# Editing a minibinder against FliW

The starting design is a 67-residue minibinder that rests its first and third helices against the bacterial flagellar assembly factor FliW.

Target sequence: MIKVKTTRFGEIDIDEKDVITLPAGIIGFPELKQYVLLDHDQDSPFKWLQALEDGAIAFVLINPLLFKPDYLVEVNEGEVGDLEIENEEDAVVSVIITMPSDPQKMTANLKAPVIFNLKNHKGRQIILNSSEYTTRHNIMEEMRKYTAQPKTGELDATIEQAKEETQEKKTSVGKSKVEKKG

Starting binder: NFPGGLLFGSLVQPAMLLKEVMKMNKGKNKEIDRLYEQYKKSKDPKEKKELHKKIVPMFLKDWLKNQ

Predicted structure:
């Protein structure tokens, strides 16, 4: 058992078998290499990736398929070879969330997912080469693409699509509805 | 809160995601329950894929509204 003093959860006891190793760390924190996954709340889709080496550092993770069902991680052997993934079913893909006080402004880093190997408890944050993803995808806008009916009595969507061309084209449909209320 | 409640097994494969959504939903959203019954009864892989794509984001939107 490892005892870790954390800012958010107080002192916690960690089973050594549950320790996750990220040899390259997280972007901005390359020195922090040992982590544990904690429940955010019971029945919550969010998890905390809590650093063991610095109890003040934790990241909020979510499975990106919860809000973007067509999310795709394409990686080569050089990017994930040290994870030693033998079967795709052993890999778990998560993304880091920025959670401001207003949940409507919550964003996900779809450009730099964190990939875990379930068999050996190794993880790695990688940077995807695709131009489709950014570090600040608005989660609410992504969800609107799949759950809302496109209702429009008027069409002036072009402005928002031009501003957010590197985001999602479907996000422009949702924003068009907002802008047309004017 | 204690560590180890949700480990690697809880960061699920895409194929297991829908089951985790239904566990978290716990009957709270009846439209999700209804769509899931359609999902279980469907024999059409395309229909199952579309229902999966609909149910999962609907759960997250509903969860966020109830916080």
């Amino acid at each position: 058992m490892i005892k870790v003093k954390t800012t958010r959860f107080g002192e916690i006891d960690i089973d050594e078998k549950d320790v996750i190793t990220l040899p390259a760390g997280i972007i901005g924190f390359p020195e922090l290499k040992q982590y544990v996954l904690l429940d955010h709340d019971q029945d919550s889709p969010f998890k905390w990736l809590q650093a063991l080496e610095d109890g003040a550092i934790a990241f909020v993770l979510i499975n990106p398929l919860l809000f973007k069902p067509d999310y795709l991680v394409e990686v080569n052997e050089g990017e994930v070879g040290d994870l030693e993934i033998e079967n795709e079913e052993d890999a778990v893909v998560s993304v880091i969330i920025t959670m401001p006080s207003d949940p409507q402004k919550m964003t996900a880093n779809l450009k730099a997912p964190v990939i875990f190997n379930l068999k050996n408890h190794k993880g790695r944050q990688i940077i995807l080469n695709s131009s489709e993803y950014t570090t600040r995808h608005n989660i609410m806008e992504e969800m609107r693409k799949y759950t809302a009916q496109p209702k429009t009595g008027e069409l002036d969507a072009t402005i928002e699509q031009a501003k957010e061309e590197t985001q999602e084209k479907k996000t422009s449909v949702g924003k068009s509805k907002v802008e047309k209320k004017g | 809160n204690f560590p180890g409640g949700l480990l690697f097994g809880s960061l699920v494969q895409p194929a297991m995601l829908l089951k985790e959504v239904m566990k978290m939903n716990k009957g709270k959203n009846k439209e999700i329950d209804r769509l899931y019954e359609q999902y279980k009864k469907s024999k059409d892989p395309k229909e199952k894929k579309e229902l999966h794509k609909k149910i999962v984001p609907m759960f997250l939107k509903d969860w966020l509204k109830n916080q």

On the binder's third helix, Val56, Leu60 and Leu64 cover a hydrophobic surface that includes target Phe46, Ile62, Leu66 and Met143. Binder Met24, Lys26, Phe59 and Trp63 meet the target loop running from Asp43 to Phe46.

All structures and outcomes here are computed predictions, not measurements. Each mutant is made from the reference, the best design so far, and its edits carry forward only if it outperforms that reference.

## L7I

What happens when leucine in the binder's first strand becomes its isomer, isoleucine?

Result: Predicted binding is about the same. Binder Leu7 has no stable partner, and isoleucine only grazes target Leu37 in a shifted pose. Leucine stays.

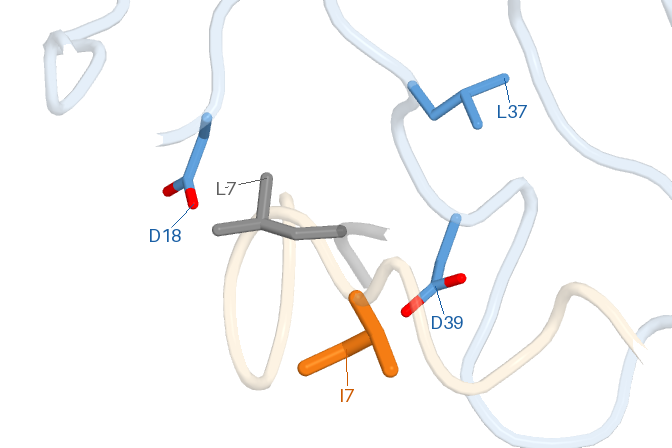
L7I near target Asp18, Leu37 and Asp39, with the old side chain gray, the new one orange and target residues blue. Throughout, dashed lines are the polar contacts of just the one model drawn; the text counts only contacts that most of the models share.

## V56T

Threonine resembles valine, with a hydroxyl replacing one methyl. How does that swap fare in the third helix?

Result: V56T is predicted to stabilize the complex greatly and becomes the reference. Binder Thr56 keeps valine's contact with target Leu66 and adds a hydrogen bond to the backbone of target Leu65. The pose shifts too, but the likely benefit is satisfying a backbone polar group without giving up packing.

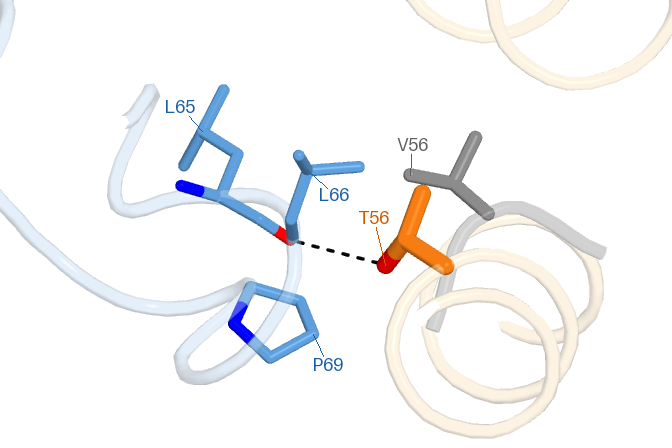
V56T beside target Leu65, Leu66 and Pro69.

## E50V and P57D

What if the third helix loses one acidic side chain and gains another in place of proline?

Result: This mutant is predicted to bind much more weakly and is dropped. Binder Pro57 touches target Pro69, Met143 and Tyr146, whereas aspartate keeps only Met143. Binder Val50 hardly reaches the target, and Thr56 loses its hydrogen bond as the pose moves. A charge probably suits this nonpolar patch poorly, though neither edit is tested alone.

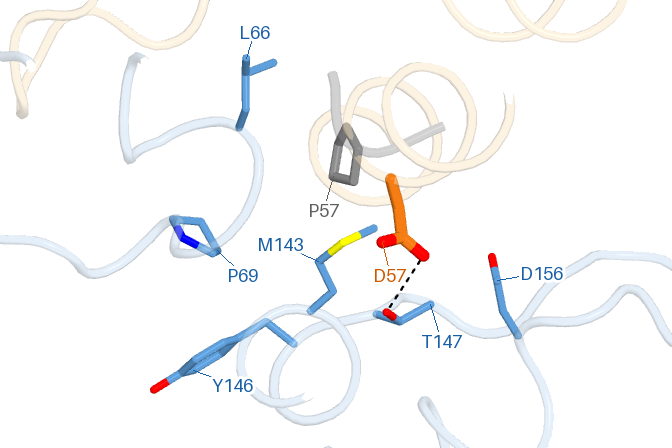
P57D with target residues including Pro69, Met143 and Tyr146.

## F8I

Does it matter whether this position in the binder's strand is aromatic or aliphatic?

Result: F8I leaves predicted binding essentially unchanged, so phenylalanine remains. Binder Phe8 has no lasting contact here. In a shifted pose, Ile8 forms a backbone hydrogen bond with target Val73 and nestles against Val73, Val93 and Ile115. The contacts do not explain why no gain follows.

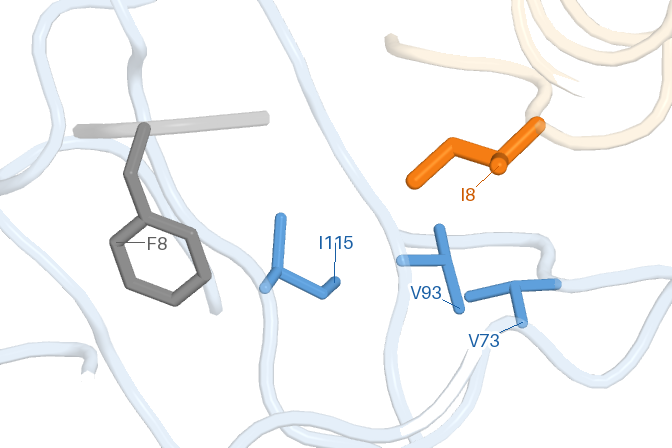
F8I near target Val73, Val93 and Ile115, with the old binder laid onto the new pose.

## G5S and W63Y

How does the binder respond to serine in its strand and tyrosine near the end of its third helix?

Result: The pair is predicted to improve binding, and both edits are kept. Like tryptophan, binder Tyr63 lies against target Ser44, Pro45 and Phe46, but its hydrogen bond goes to Ser44 instead of the Asp43 backbone. Binder Ser5 brushes the target strand around Glu74, and Ser10 gains a hydrogen bond to target Glu88 in the new pose. The credit cannot be divided between the edits.

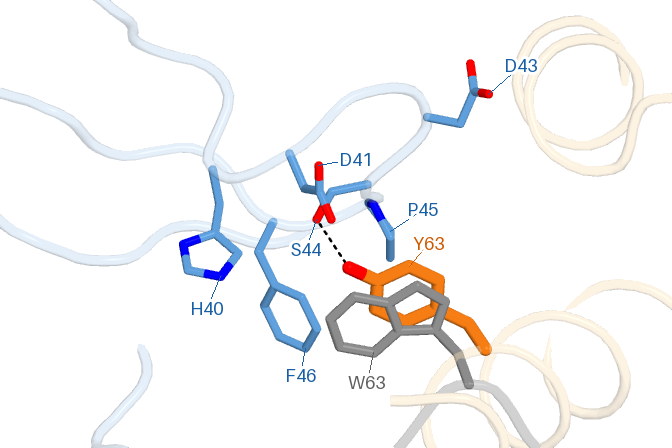
W63Y beside target Asp43, Ser44, Pro45 and Phe46.

## T56V

With those edits in place, what does restoring valine do?

Result: The reversal is predicted to destabilize the complex severely, so threonine stays. Binder Val56 still touches target Leu66, but the hydrogen bond to target Leu65 disappears. Both directions of this swap point to the hydroxyl as the valuable feature.

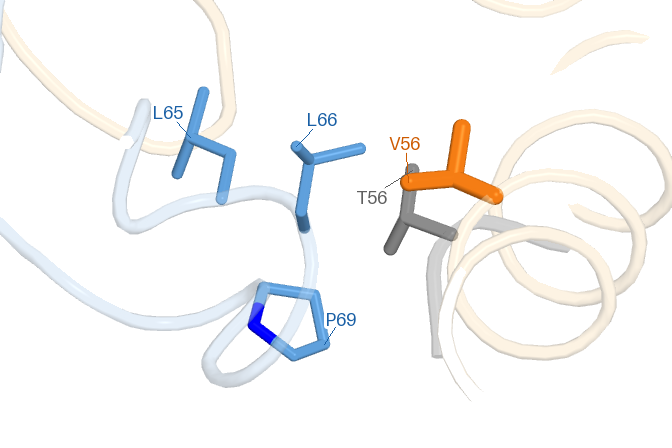
T56V beside target Leu65, Leu66 and Pro69.

## L60Y

What comes of exchanging a third-helix leucine for the larger tyrosine?

Result: L60Y is predicted to impair binding sharply and is discarded. Binder Leu60 sits among target Phe46, Ile62, Leu66, Phe67 and Met143. Tyrosine reaches all of these plus Pro45 and Ile139, but the pose shifts and binder Leu64 leaves target Phe46. A bulky ring with a polar tip may fit this hydrophobic site badly, despite touching more of it.

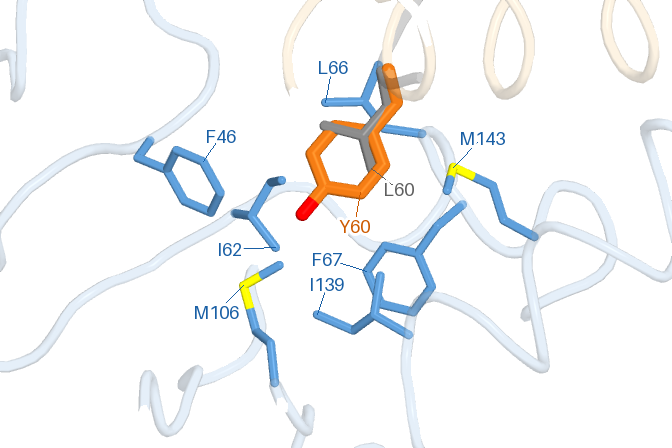
L60Y among target Phe46, Ile62, Leu66, Phe67 and Met143.

## P57V and L60M

Suppose two third-helix positions change but both stay nonpolar. What would you expect?

Result: The mutant is predicted to bind more weakly, and the reference stands. Binder position 57 trades target Tyr146 for Met143, while position 60 trades target Phe67 for Pro45. Shape may matter as well as hydrophobicity, although either edit could be responsible.

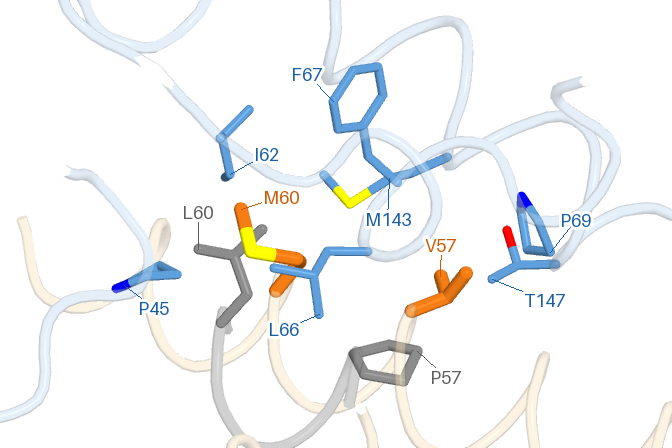
P57V and L60M near target Leu66, Phe67, Pro69 and Met143.

## M24F

How does a rigid ring compare with flexible methionine in the first helix?

Result: M24F is predicted to destabilize the complex and is not kept. Binder Met24 contacts target Asp43 and Pro45, while phenylalanine contacts Asp43 and Ser44. Nearby, binder Lys26 loses its salt bridge to target Asp43, a plausible source of the cost.

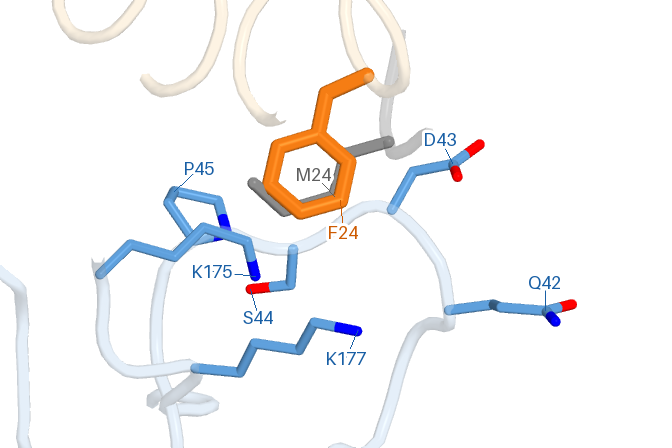
M24F beside target Asp43, Ser44 and Pro45.

## L7T

What if the binder's strand carries a small, polar threonine instead of leucine?

Result: Predicted binding barely moves, and leucine is retained. Binder Leu7 now rests on target Leu72 and Glu74, while threonine reaches only Leu72. Together with L7I, this suggests a tolerant position.

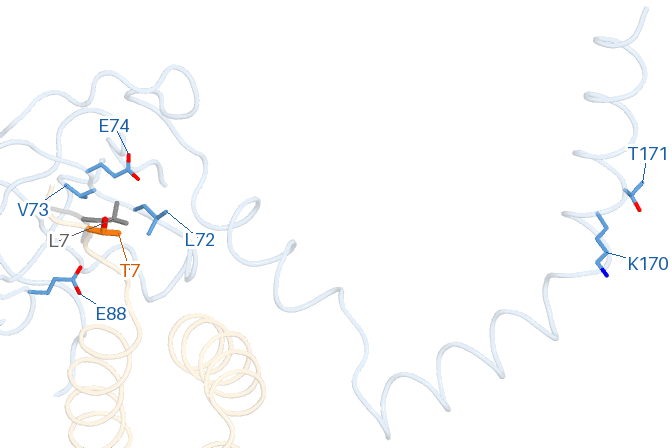
L7T near target Leu72, Val73 and Glu74.

## F8Y and K46F

What follows from adding a hydroxyl to the strand's phenylalanine and making a third-helix lysine aromatic?

Result: Together the edits are predicted to impair binding, and both are dropped. Binder Phe8 by now pairs with the backbone of target Val73 and sits among mostly nonpolar side chains. Tyrosine keeps that hydrogen bond but loses packing against target Val73, Glu88 and Ile115. Binder Phe46 gains a contact with target Ala162. The hydroxyl may be unwelcome in this patch, but its effect is not isolated.

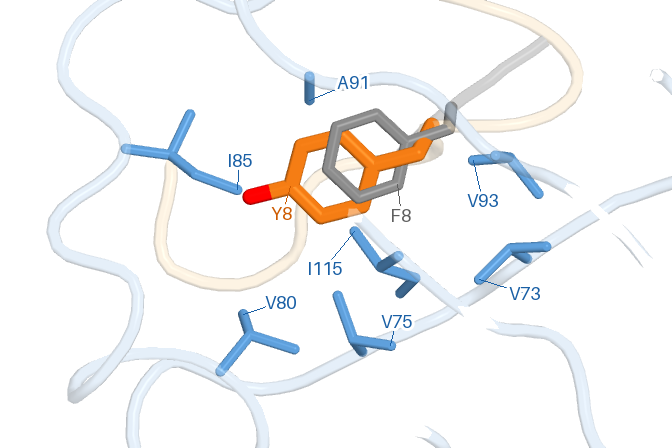
F8Y among target Val73, Val75, Ile85, Ala91, Val93 and Ile115.

## H52F

What does replacing a third-helix histidine with phenylalanine do?

Result: This mutant is predicted to bind more tightly and becomes the reference. Binder His52 has no consistent contact, whereas phenylalanine settles against target Leu65 and Pro69. The nonpolar ring probably extends the hydrophobic interface one helical turn from binder Thr56.

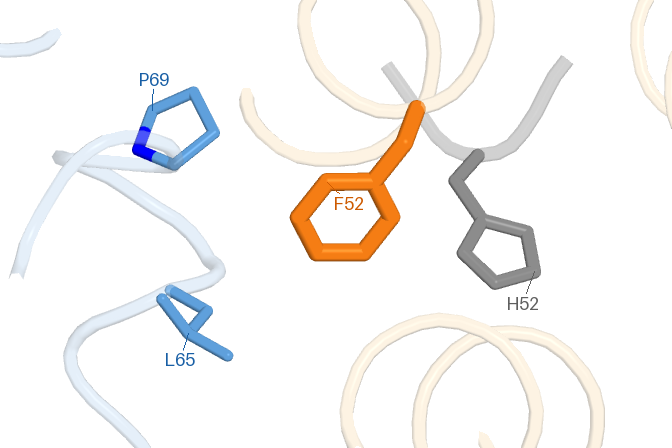
H52F beside target Leu65 and Pro69.

## P14Q

How does the design fare when a first-helix proline becomes glutamine?

Result: P14Q is predicted to stabilize the complex and is carried forward. Binder Pro14 has no steady partner, and glutamine only skims target Pro69, so direct contact explains little. Elsewhere, binder Phe2 and Leu6 gain packing against target Ile85 and Val75, respectively, suggesting an indirect effect.

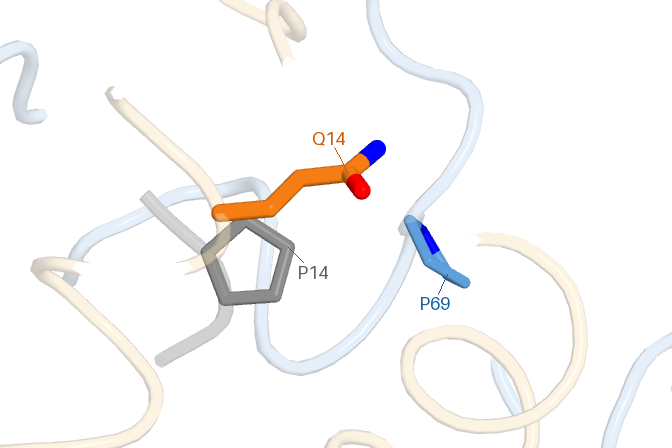
P14Q near target Pro69.

## F59Q and L64N

What happens when two hydrophobic side chains in the third helix become amides?

Result: The mutant is predicted to bind far more weakly and is set aside. Binder Phe59 leans on target Pro45, a contact glutamine loses. Binder Leu64 covers target Phe46 and Met106, while asparagine touches Met140 instead. Lost hydrophobic packing is the likely cause, with each edit's share unknown.

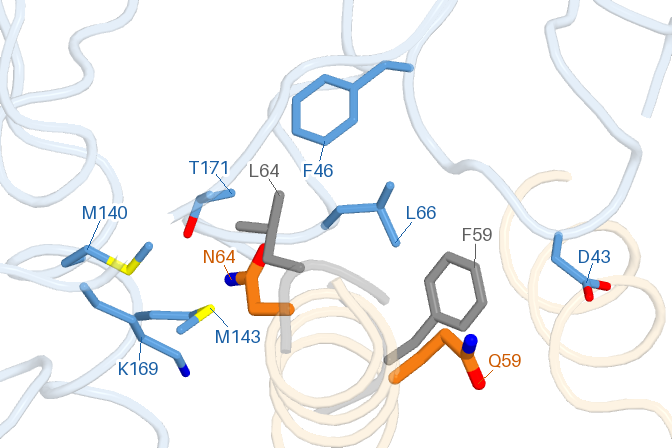
F59Q and L64N near target Phe46, Leu66, Met140 and Met143.

## Q67N

Does shortening the binder's C-terminal side chain make a difference?

Result: The complex is predicted to be about equally stable, so glutamine stays. Binder Gln67 has only a glancing contact with target Asp41, which asparagine gives up at no evident cost.

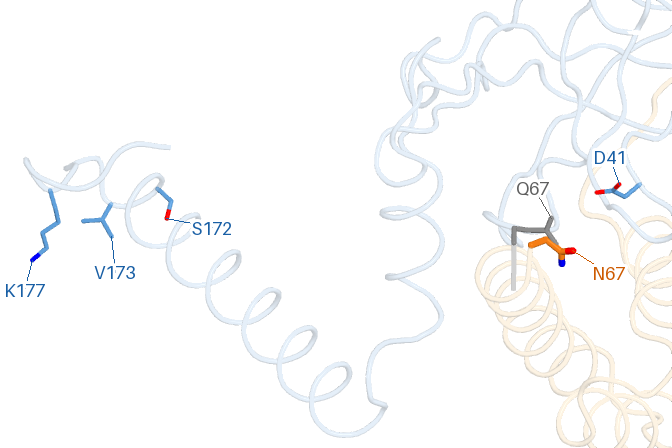
Q67N with target residues including Asp41.

## V12I

What does one extra carbon do for a first-helix valine?

Result: Predicted binding holds steady, and the reference is unchanged. Both side chains lie against target Glu88 and Glu89, charged neighbors that may offer little reward for added hydrophobic bulk.

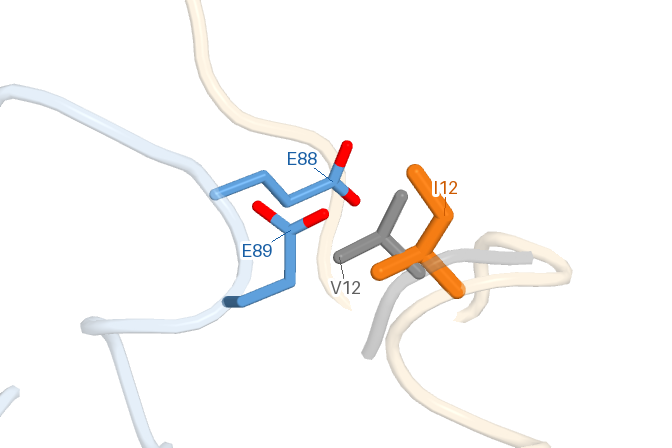
V12I beside target Glu88 and Glu89.

## What FliW wants from a binder

The best design carries G5S, P14Q, H52F, V56T and W63Y. It is predicted to bind much more tightly than the start, with a confidently modelled interface.

Best binder: NFPGSLLFGSLVQQAMLLKEVMKMNKGKNKEIDRLYEQYKKSKDPKEKKELFKKITPMFLKDYLKNQ

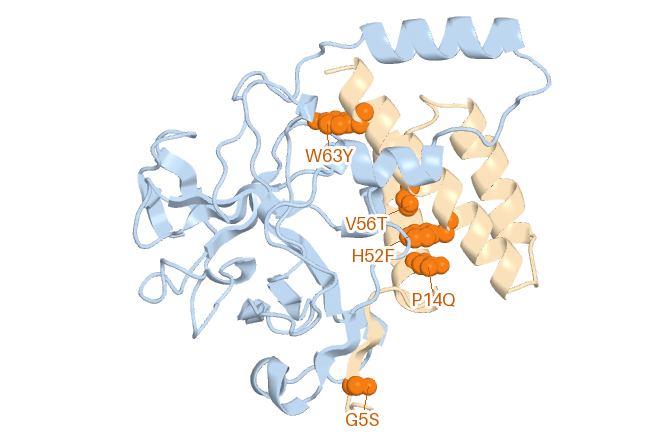
The whole final complex, with the target pale blue, the binder pale orange and side chains that differ from the start as orange spheres.

The predictions favor a largely nonpolar face on the binder's third helix: Phe52 and Pro57 near target Pro69, Leu60 in the hydrophobic site, and Phe59 and Leu64 over target Pro45 and Phe46. Within that face, the clearest preference is for Thr56, which hydrogen bonds to the backbone of target Leu65.

At the target's Asp43 loop, the favored binder offers flexible Met24, salt bridges from Lys26 and Lys28, and Tyr63, which is tested only together with Ser5. The binder's strand pairs with the backbone of target Val73 and Val75 and sets Phe8 against a nonpolar patch. Glutamine is preferred to proline at binder position 14, while positions 7, 12 and 67 tolerate the edits tried.

The predictions argue against valine at binder position 56, tyrosine at 60 and phenylalanine at 24. Less certainly, since the edits come in pairs, they also discourage charge at 57 and polar groups at 8, 59 and 64.